The target is a bacterial thioredoxin, a small redox protein that exchanges disulfides with other proteins. The binding site covers its active-site cysteine region and the neighboring loops.

Target sequence: MTDKSILLRCIHCRTINRVATGRLTDNPKCGKCKTFLEFPDRPVDVTAANFDQEILVWPGVVLVEFWASWCGACRMISPAIDELARERPGLLKVAKINVDYESSLGARFGIKATPTFLLYQNGRKLNEIAGALPKTDLERWIDSSIRN

The starting design is a helical minibinder of 93 residues: DVEEELERLAKELLRAFGLEELYEEYMRKYDALYAYFFILQAAVREYRKNGGKDAEALKKFLRFFFGASDDGFEDVAEQVESTDYESLYLRNQ

Predicted starting complex, target first:
């Protein structure tokens, strides 16, 4: 972790806060509403209702997974996706869209199989890939997409 | 249980193509994700050899494993067939 600050969304007022990495153990509070900030410890569930807020206007990198509860490959990679969400807080945001419930988003992006990954940065889609990848290969794909 | 259903469907798939011996061999040799990738790739290759006949076990497995729709079946099968899972496996050792 070489970044000097990370981004945390307040659970109370939804304000995005930038927190210095050296102050993460000091129980930082939201600058607007003073609620204690929580680190994300899991992917964010995204629906049609919050898609813009969580992905398009997010001022960083977002890995988006389209998944389904009936999808065996999605189940098998779920621990790796959870690890990614925990390991790079504020540097990589992980969002999951359940196509069982979000059929309009699945249709909008032409999702024909799961998992399918999109990578966004500053609201721009950088890349997409369909299919399950081991964690290391997914990380390589993310890193190469950002550099290009 | 998703793991139990995957095992059942994978064995059904392998039986349909005469490859029953591969389940225990691949599950012993590889971690489960790669074992399923290699099982599926072997089945798709046999599916192509028989002219695309006897697709039902393959469709059922792809639907469960990848969520593949009927109109996406051939695209997913082609992706599976052409993916170099062996190189992916070796890079992750």
């Amino acid at each position: 972790m070489t970044d000097k600050s990370i981004l945390l969304r307040c659970i109370h007022c939804r304000t995005i806060n930038r927190v210095a990495t050296g102050r993460l153990t000091d129980n930082p509070k939201c600058g607007k509403c003073k609620t204690f900030l929580e680190f994300p410890d899991r992917p964010v569930d995204v629906t049609a209702a919050n898609f813009d807020q969580e992905i398009l206007v997010w001022p960083g990198v977002v890995l988006v997974e389209f998944w389904a509860s009936w999808c065996g490959a999605c189940r098998m990679i779920s621990p790796a996706i959870d690890e990614l969400a925990r390991e790079r807080p504020g540097l990589l945001k992980v969002a999951k869209i359940n196509v069982d419930y979000e059929s309009s988003l699945g249709a909008r992006f032409g999702i024909k199989a799961t998992p399918t990954f999109l990578l966004y940065q500053n609201g721009r889609k950088l890349n997409e890939i369909a299919g399950a990848l081991p964690k290391t290969d997914l990380e390589r794909w993310i890193d190469s997409s950002i550099r290009n | 249980d998703v793991e139990e259903e995957l095992e059942r469907l994978a064995k059904e798939l392998l039986r349909a193509f005469g490859l029953e011996e591969l389940y225990e061999e691949y599950m012993r040799k590889y971690d489960a994700l790669y074992a399923y990738f290699f099982i599926l790739q072997a089945a798709v290759r046999e599916y192509r050899k028989n002219g695309g006949k006897d697709a039902e076990a393959l469709k059922k497995f792809l639907r469960f494993f990848f969520g593949a729709s009927d109109d996406g079946f051939e695209d997913v099968a082609e992706q599976v067939e052409s993916t170099d899972y062996e190189s992916l496996y070796l890079r992750n050792q």

On the target, the site takes in W70 through I77, the loop from K112 to P115, the stretch from I129 to P134, and a helix carrying D137 and R140. Every structure and outcome here is a computed prediction, with no assay behind it. Mutations are always in the binder, and each mutant is made from, and compared with, the best design so far.

The first mutant has Y to H at position 36 and F to Y at position 65. Both old rings lie against target M76, and F65 also meets target G72 and A73 through packing and backbone hydrogen bonds. Predicted affinity is much lower. The complex cannot be modelled reliably. A smaller, more polar histidine may cover methionine poorly, but the two mutations cannot be separated here.

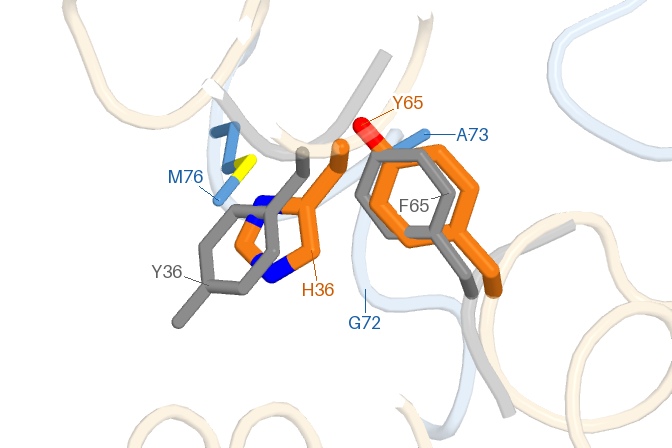
Y to H at 36 and F to Y at 65 near target G72, A73 and M76, with old side chains gray, new ones orange and target residues blue. Only one of the repeated predictions is pictured each time, with dashes for its possible hydrogen bonds; a bond that most other predictions lack is treated as absent in the text.

Next come F to I at position 65 and S to I at position 69, where the serine makes a backbone hydrogen bond to target K112. This gives much lower predicted affinity and no dependable binding mode. Isoleucine branches close to the backbone, which might disturb the main-chain bonds at either position.

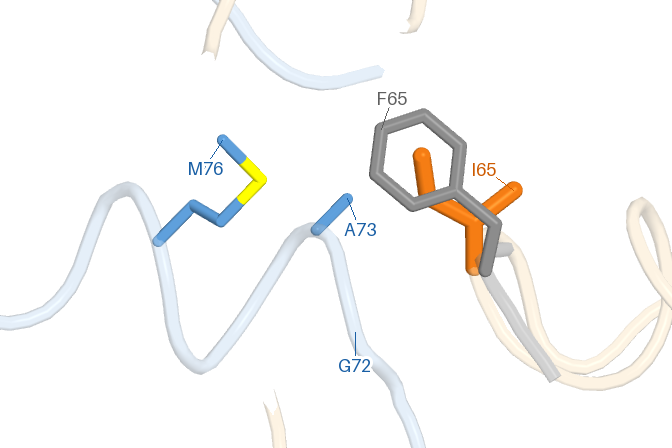
F to I at 65, overlaid on the earlier pose, with target G72, A73 and M76.

V to L at position 2 is paired with R to F at position 91. V2 rests on target R75, while R91 forms a salt bridge with target D137 and sits near the like-charged R140. Predicted affinity is lower, and the binder's placement is uncertain. Phenylalanine cannot make the salt bridge, which may contribute.

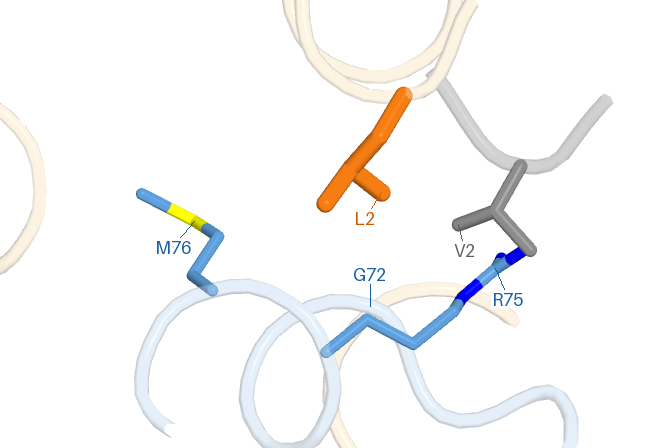
V to L at 2, beside target G72, R75 and M76.

Another mutant combines E to R at position 3, which has no consistent target contact, with Y to H at position 36, on target M76. Predicted affinity comes out far lower, with no trustworthy complex. Two large losses now share H36, which casts suspicion on it, although it is not tested alone.

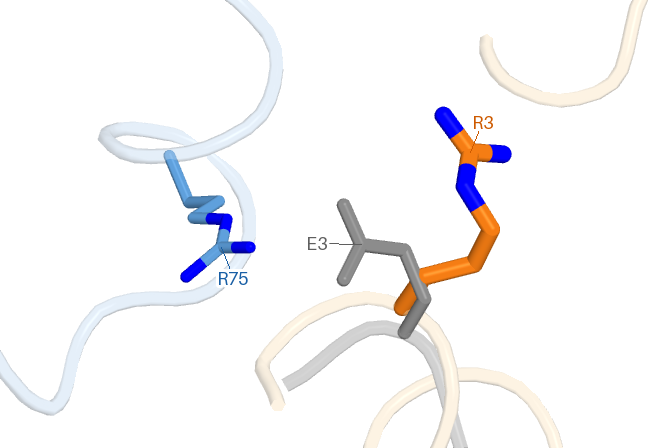
E to R at 3, overlaid on the earlier pose, with target R75.

Then come L to F at position 88 and R to F at position 91. L88 only grazes target D137, the salt-bridge partner of R91. The mutant has lower predicted affinity. F88 settles against target I129 and L133, F91 just brushes target S144, and binder L33 reaches target A132 and L133. However, the salt bridge is gone, as are the bond from binder S69 to target K112 and some packing on target G72 and A73. The new hydrophobic contacts apparently do not cover those losses.

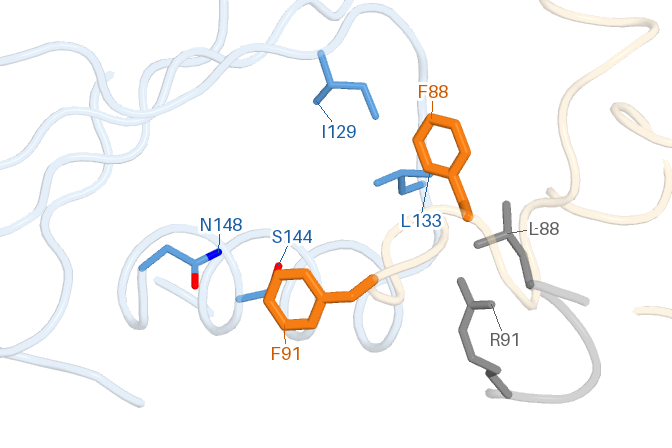
L to F at 88 and R to F at 91, with the old binder overlaid on the new pose, near target I129, L133 and S144.

D to L at position 71 and R to Q at position 91 replace the residues that form salt bridges with target K112 and D137, respectively. Here predicted affinity is lower. No clear docking emerges, and losing both charge pairs at once is a plausible cause.

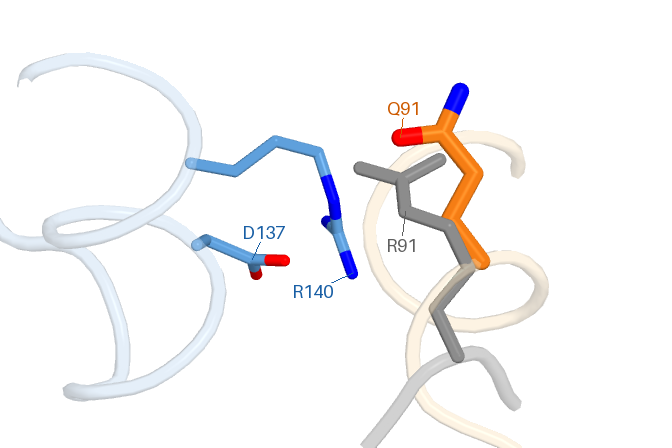
R to Q at 91, beside target D137 and R140.

The next mutant carries L to N at position 88 and N to T at position 92. L88 is at the fringe of target D137, while N92 leans on target P134 and hydrogen bonds to T136 and D137. Predicted affinity ends up lower, and the pose is unresolved. Threonine may be too short to reach the asparagine's partners.

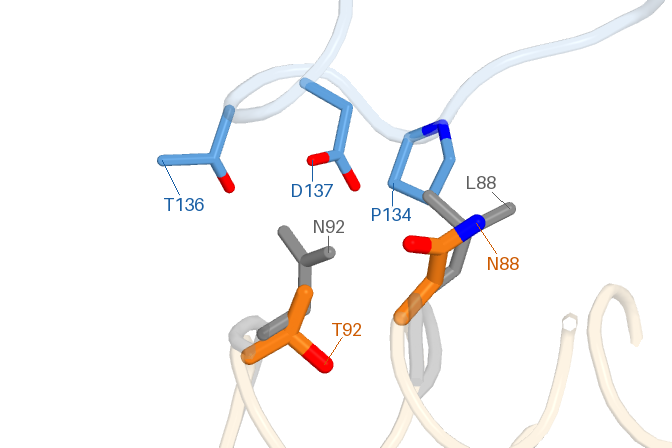
L to N at 88 and N to T at 92, overlaid on the earlier pose, with target P134, T136 and D137.

L to R at position 6 goes with Y to L at position 34. L6 touches target G72, and Y34 lies on target P134. The result is lower predicted affinity, without a reliable structure. Arginine brings positive charge near target R75, and leucine removes a ring from against a proline, so either could be responsible.

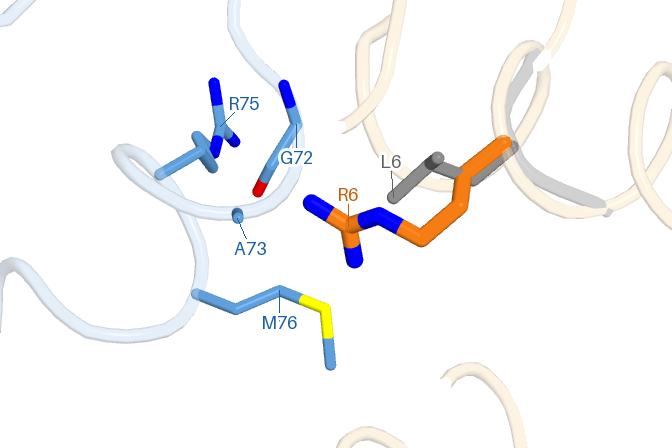
L to R at 6, overlaid on the earlier pose, with target G72, A73, R75 and M76.

L to G at position 6 and N to S at position 92 shorten the side chains that meet target G72 and the P134 to D137 region. Predicted affinity is lower, and the arrangement of the chains is in doubt. Glycine tends to destabilize helices, and serine, like threonine, may lack reach.

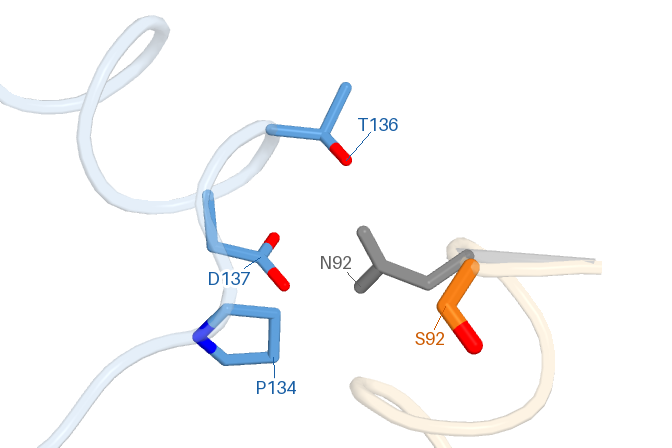
N to S at 92, overlaid on the earlier pose, with target P134, T136 and D137.

Now take F to Q at position 37 and F to Y at position 64. F37 sits against target A132, and F64 makes a backbone hydrogen bond to target G72. Predicted affinity is higher, so this becomes the best design so far and both mutations carry forward. Q37 hydrogen bonds to the backbone of target A132, while Y64 keeps the bond to G72. Binder V2, D31 and L33 gain contacts with target G72, P134 and I77, respectively. Binder F65 and F66 give up some packing, and S69 loses its bond to target K112. Satisfying an exposed backbone group with glutamine is an appealing explanation, but neither mutation is isolated.

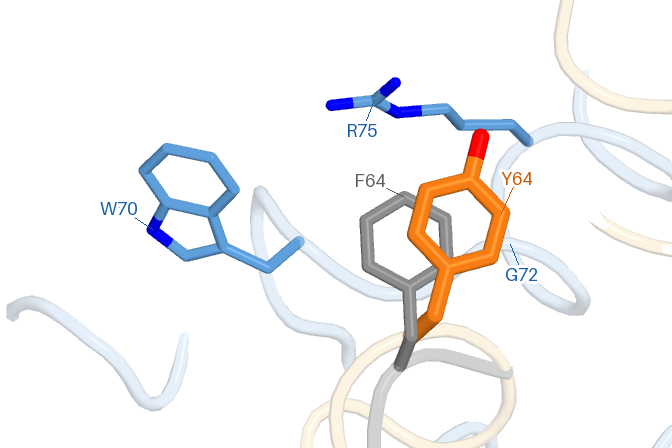
F to Y at 64, beside target W70, G72 and R75.

On this background come R to E at position 8, which makes no regular target contact, and Q to P at position 37, the residue bonded to target A132. Predicted affinity is far lower, with no credible complex. Proline cannot supply that hydrogen bond and probably distorts the third helix.

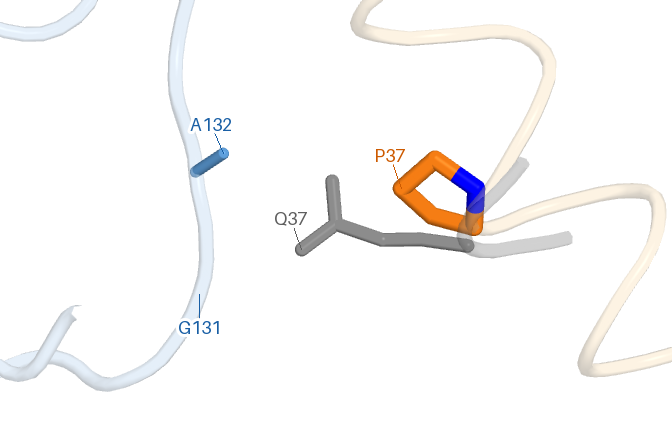
Q to P at 37, beside target G131 and A132.

L to K at position 33 is combined with R to L at position 91. L33 now nestles among target M76, I77, A132, L133 and P134, whereas R91 no longer has a stable contact. This mutant's predicted affinity is much lower, and it finds no settled position. Burying a charge in that nonpolar pocket is the likely problem.

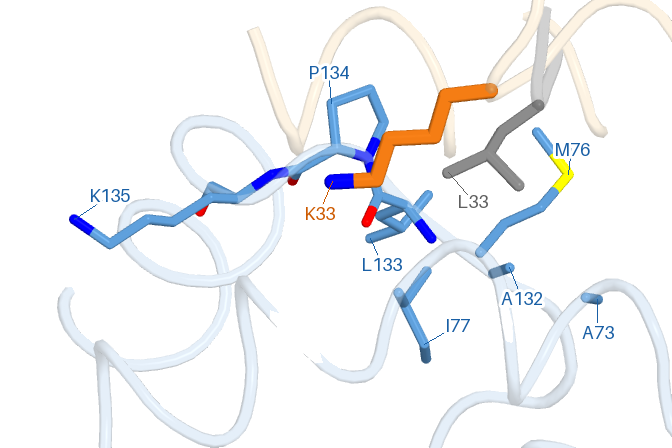
L to K at 33, overlaid on the earlier pose, with target M76, I77, A132, L133 and P134.

Next are L to I at position 6, currently against target M76, and L to F at position 33, in the same pocket as before. Predicted affinity is lower. I6 touches target G72 instead, and F33 keeps the pocket contacts except M76. Binder F65 and F66 regain packing, but V2, D31 and Y34 lose their contacts with target G72, P134 and L133. The bulkier ring may shift how the binder sits.

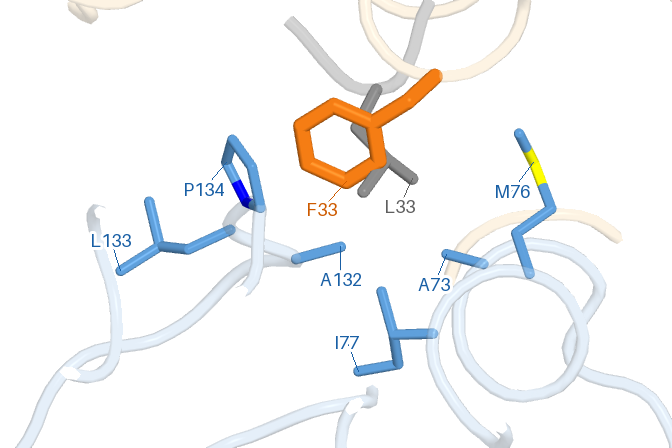
L to F at 33, among target M76, I77, A132, L133 and P134.

F to I at position 65 returns, with N to R at position 92. F65 bonds to the backbone of target G72 and A73 and rests on A73, while N92 now lies against target D137 and R140. Much lower predicted affinity follows, and the model gives no firm pose. This is another large loss involving I65, though placing an arginine beside target R140 could also hurt.

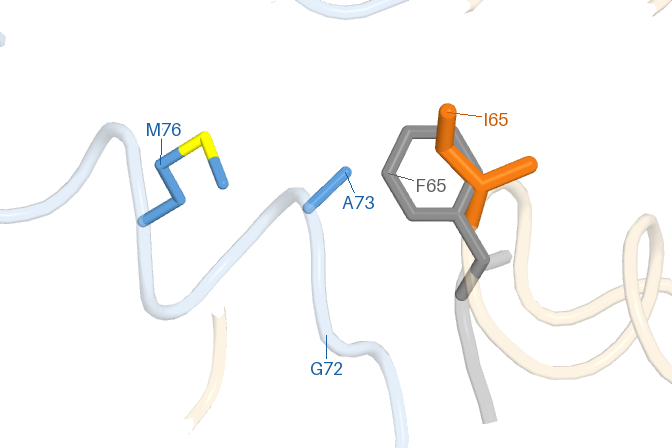
F to I at 65, beside target G72, A73 and M76.

Another mutant has L to Y at position 33, in the nonpolar pocket, and R to V at position 63, which only skims target W70. Predicted affinity is far lower. With no reliable complex to inspect, a reasonable guess is that the pocket tolerates neither tyrosine's bulk nor its hydroxyl.

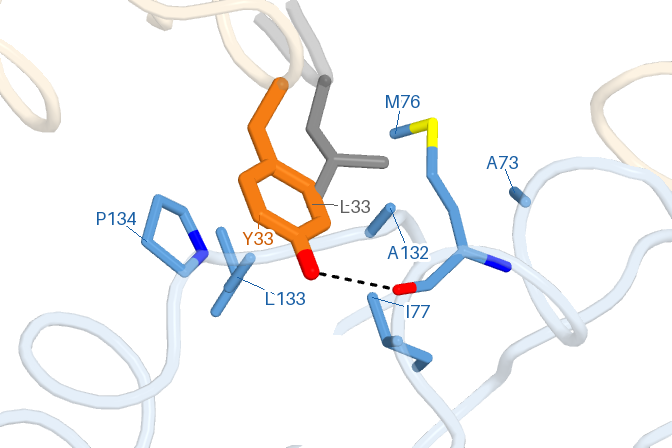
L to Y at 33, among target M76, I77, A132, L133 and P134.

T to F at position 83 comes with R to E at position 91. T83 lightly touches target A130, and R91 has no lasting partner. Predicted affinity is essentially unchanged, so neither mutation is kept. F83 meets target I129 as binder L88 leaves it, which looks like an even trade. The backbone of E91 and binder N92 both gain hydrogen bonds to target R140, without an evident net benefit.

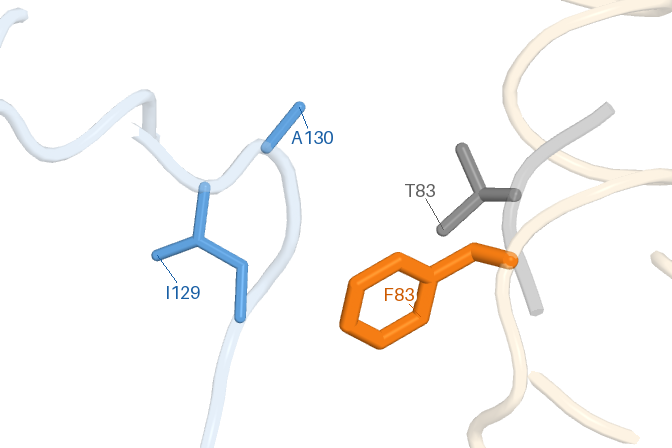
T to F at 83, beside target I129 and A130.

Then come Y to L at position 64 and F to Y at position 65. Both old residues make backbone hydrogen bonds to target G72, and F65 also bonds to and rests on target A73. Predicted affinity is much higher, and both mutations are kept. L64 and Y65 retain all those contacts, while binder V2 and L6 come away from target G72 and M76. The contacts do not explain the gain, and it cannot be assigned to one mutation. Y65 is evidently acceptable here, which adds to the suspicion that H36 drives the first mutant's loss.

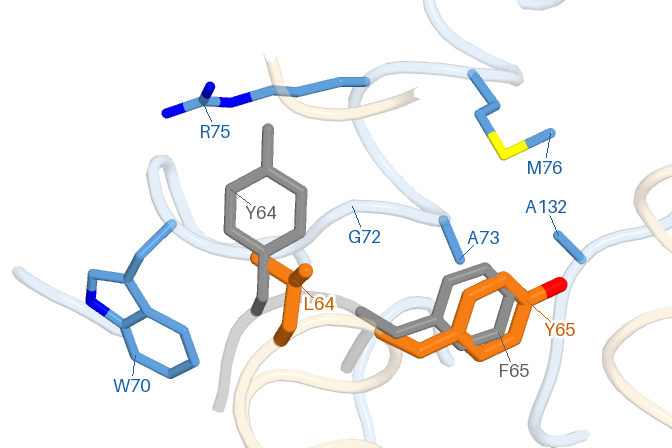
Y to L at 64 and F to Y at 65, with target W70, G72, A73, R75 and M76.

That mutant is the best overall, with a confidently modelled interface and much higher predicted affinity than the start. It differs from the start by Q37, L64 and Y65.

Final sequence: DVEEELERLAKELLRAFGLEELYEEYMRKYDALYAYQFILQAAVREYRKNGGKDAEALKKFLRLYFGASDDGFEDVAEQVESTDYESLYLRNQ

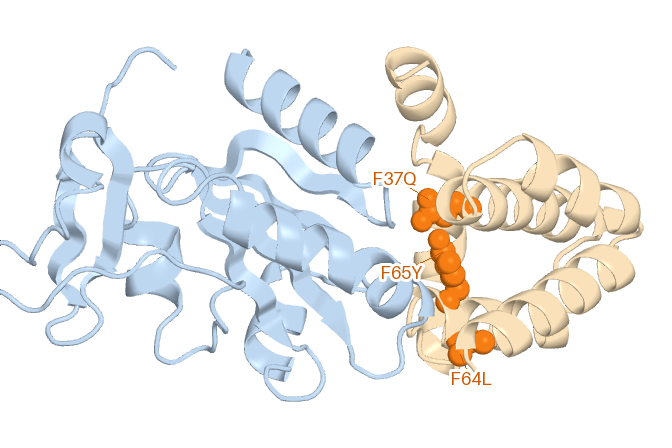
The final complex, with the target pale blue, the binder pale orange and side chains that differ from the start as orange spheres.

For this target, the predictions favor a binder that pairs with exposed backbone: binder positions 64 and 65 with target G72 and A73, F66 with target T114, and the side chains of Q37 and Y85 with target A132 and A130. Position 64 does not need a ring, whereas position 65 does best with an aromatic residue, tyrosine in the best design.

Beside those bonds, they favor leucine at binder position 33, in the pocket formed by target M76, I77 and A132 to P134, flanked by binder Y34 on target P134 and Y36 on target M76. At the polar edge, asparagine at binder position 92 reaches target D137 and R140, while position 91 looks dispensable once Q37 and Y64 are present.

The things to avoid are charged or aromatic residues at 33, histidine at 36, proline at 37 and isoleucine at 65, and replacing L6 or N92 never comes with a predicted gain. Since every mutant carries two mutations, these single-position preferences remain inferences.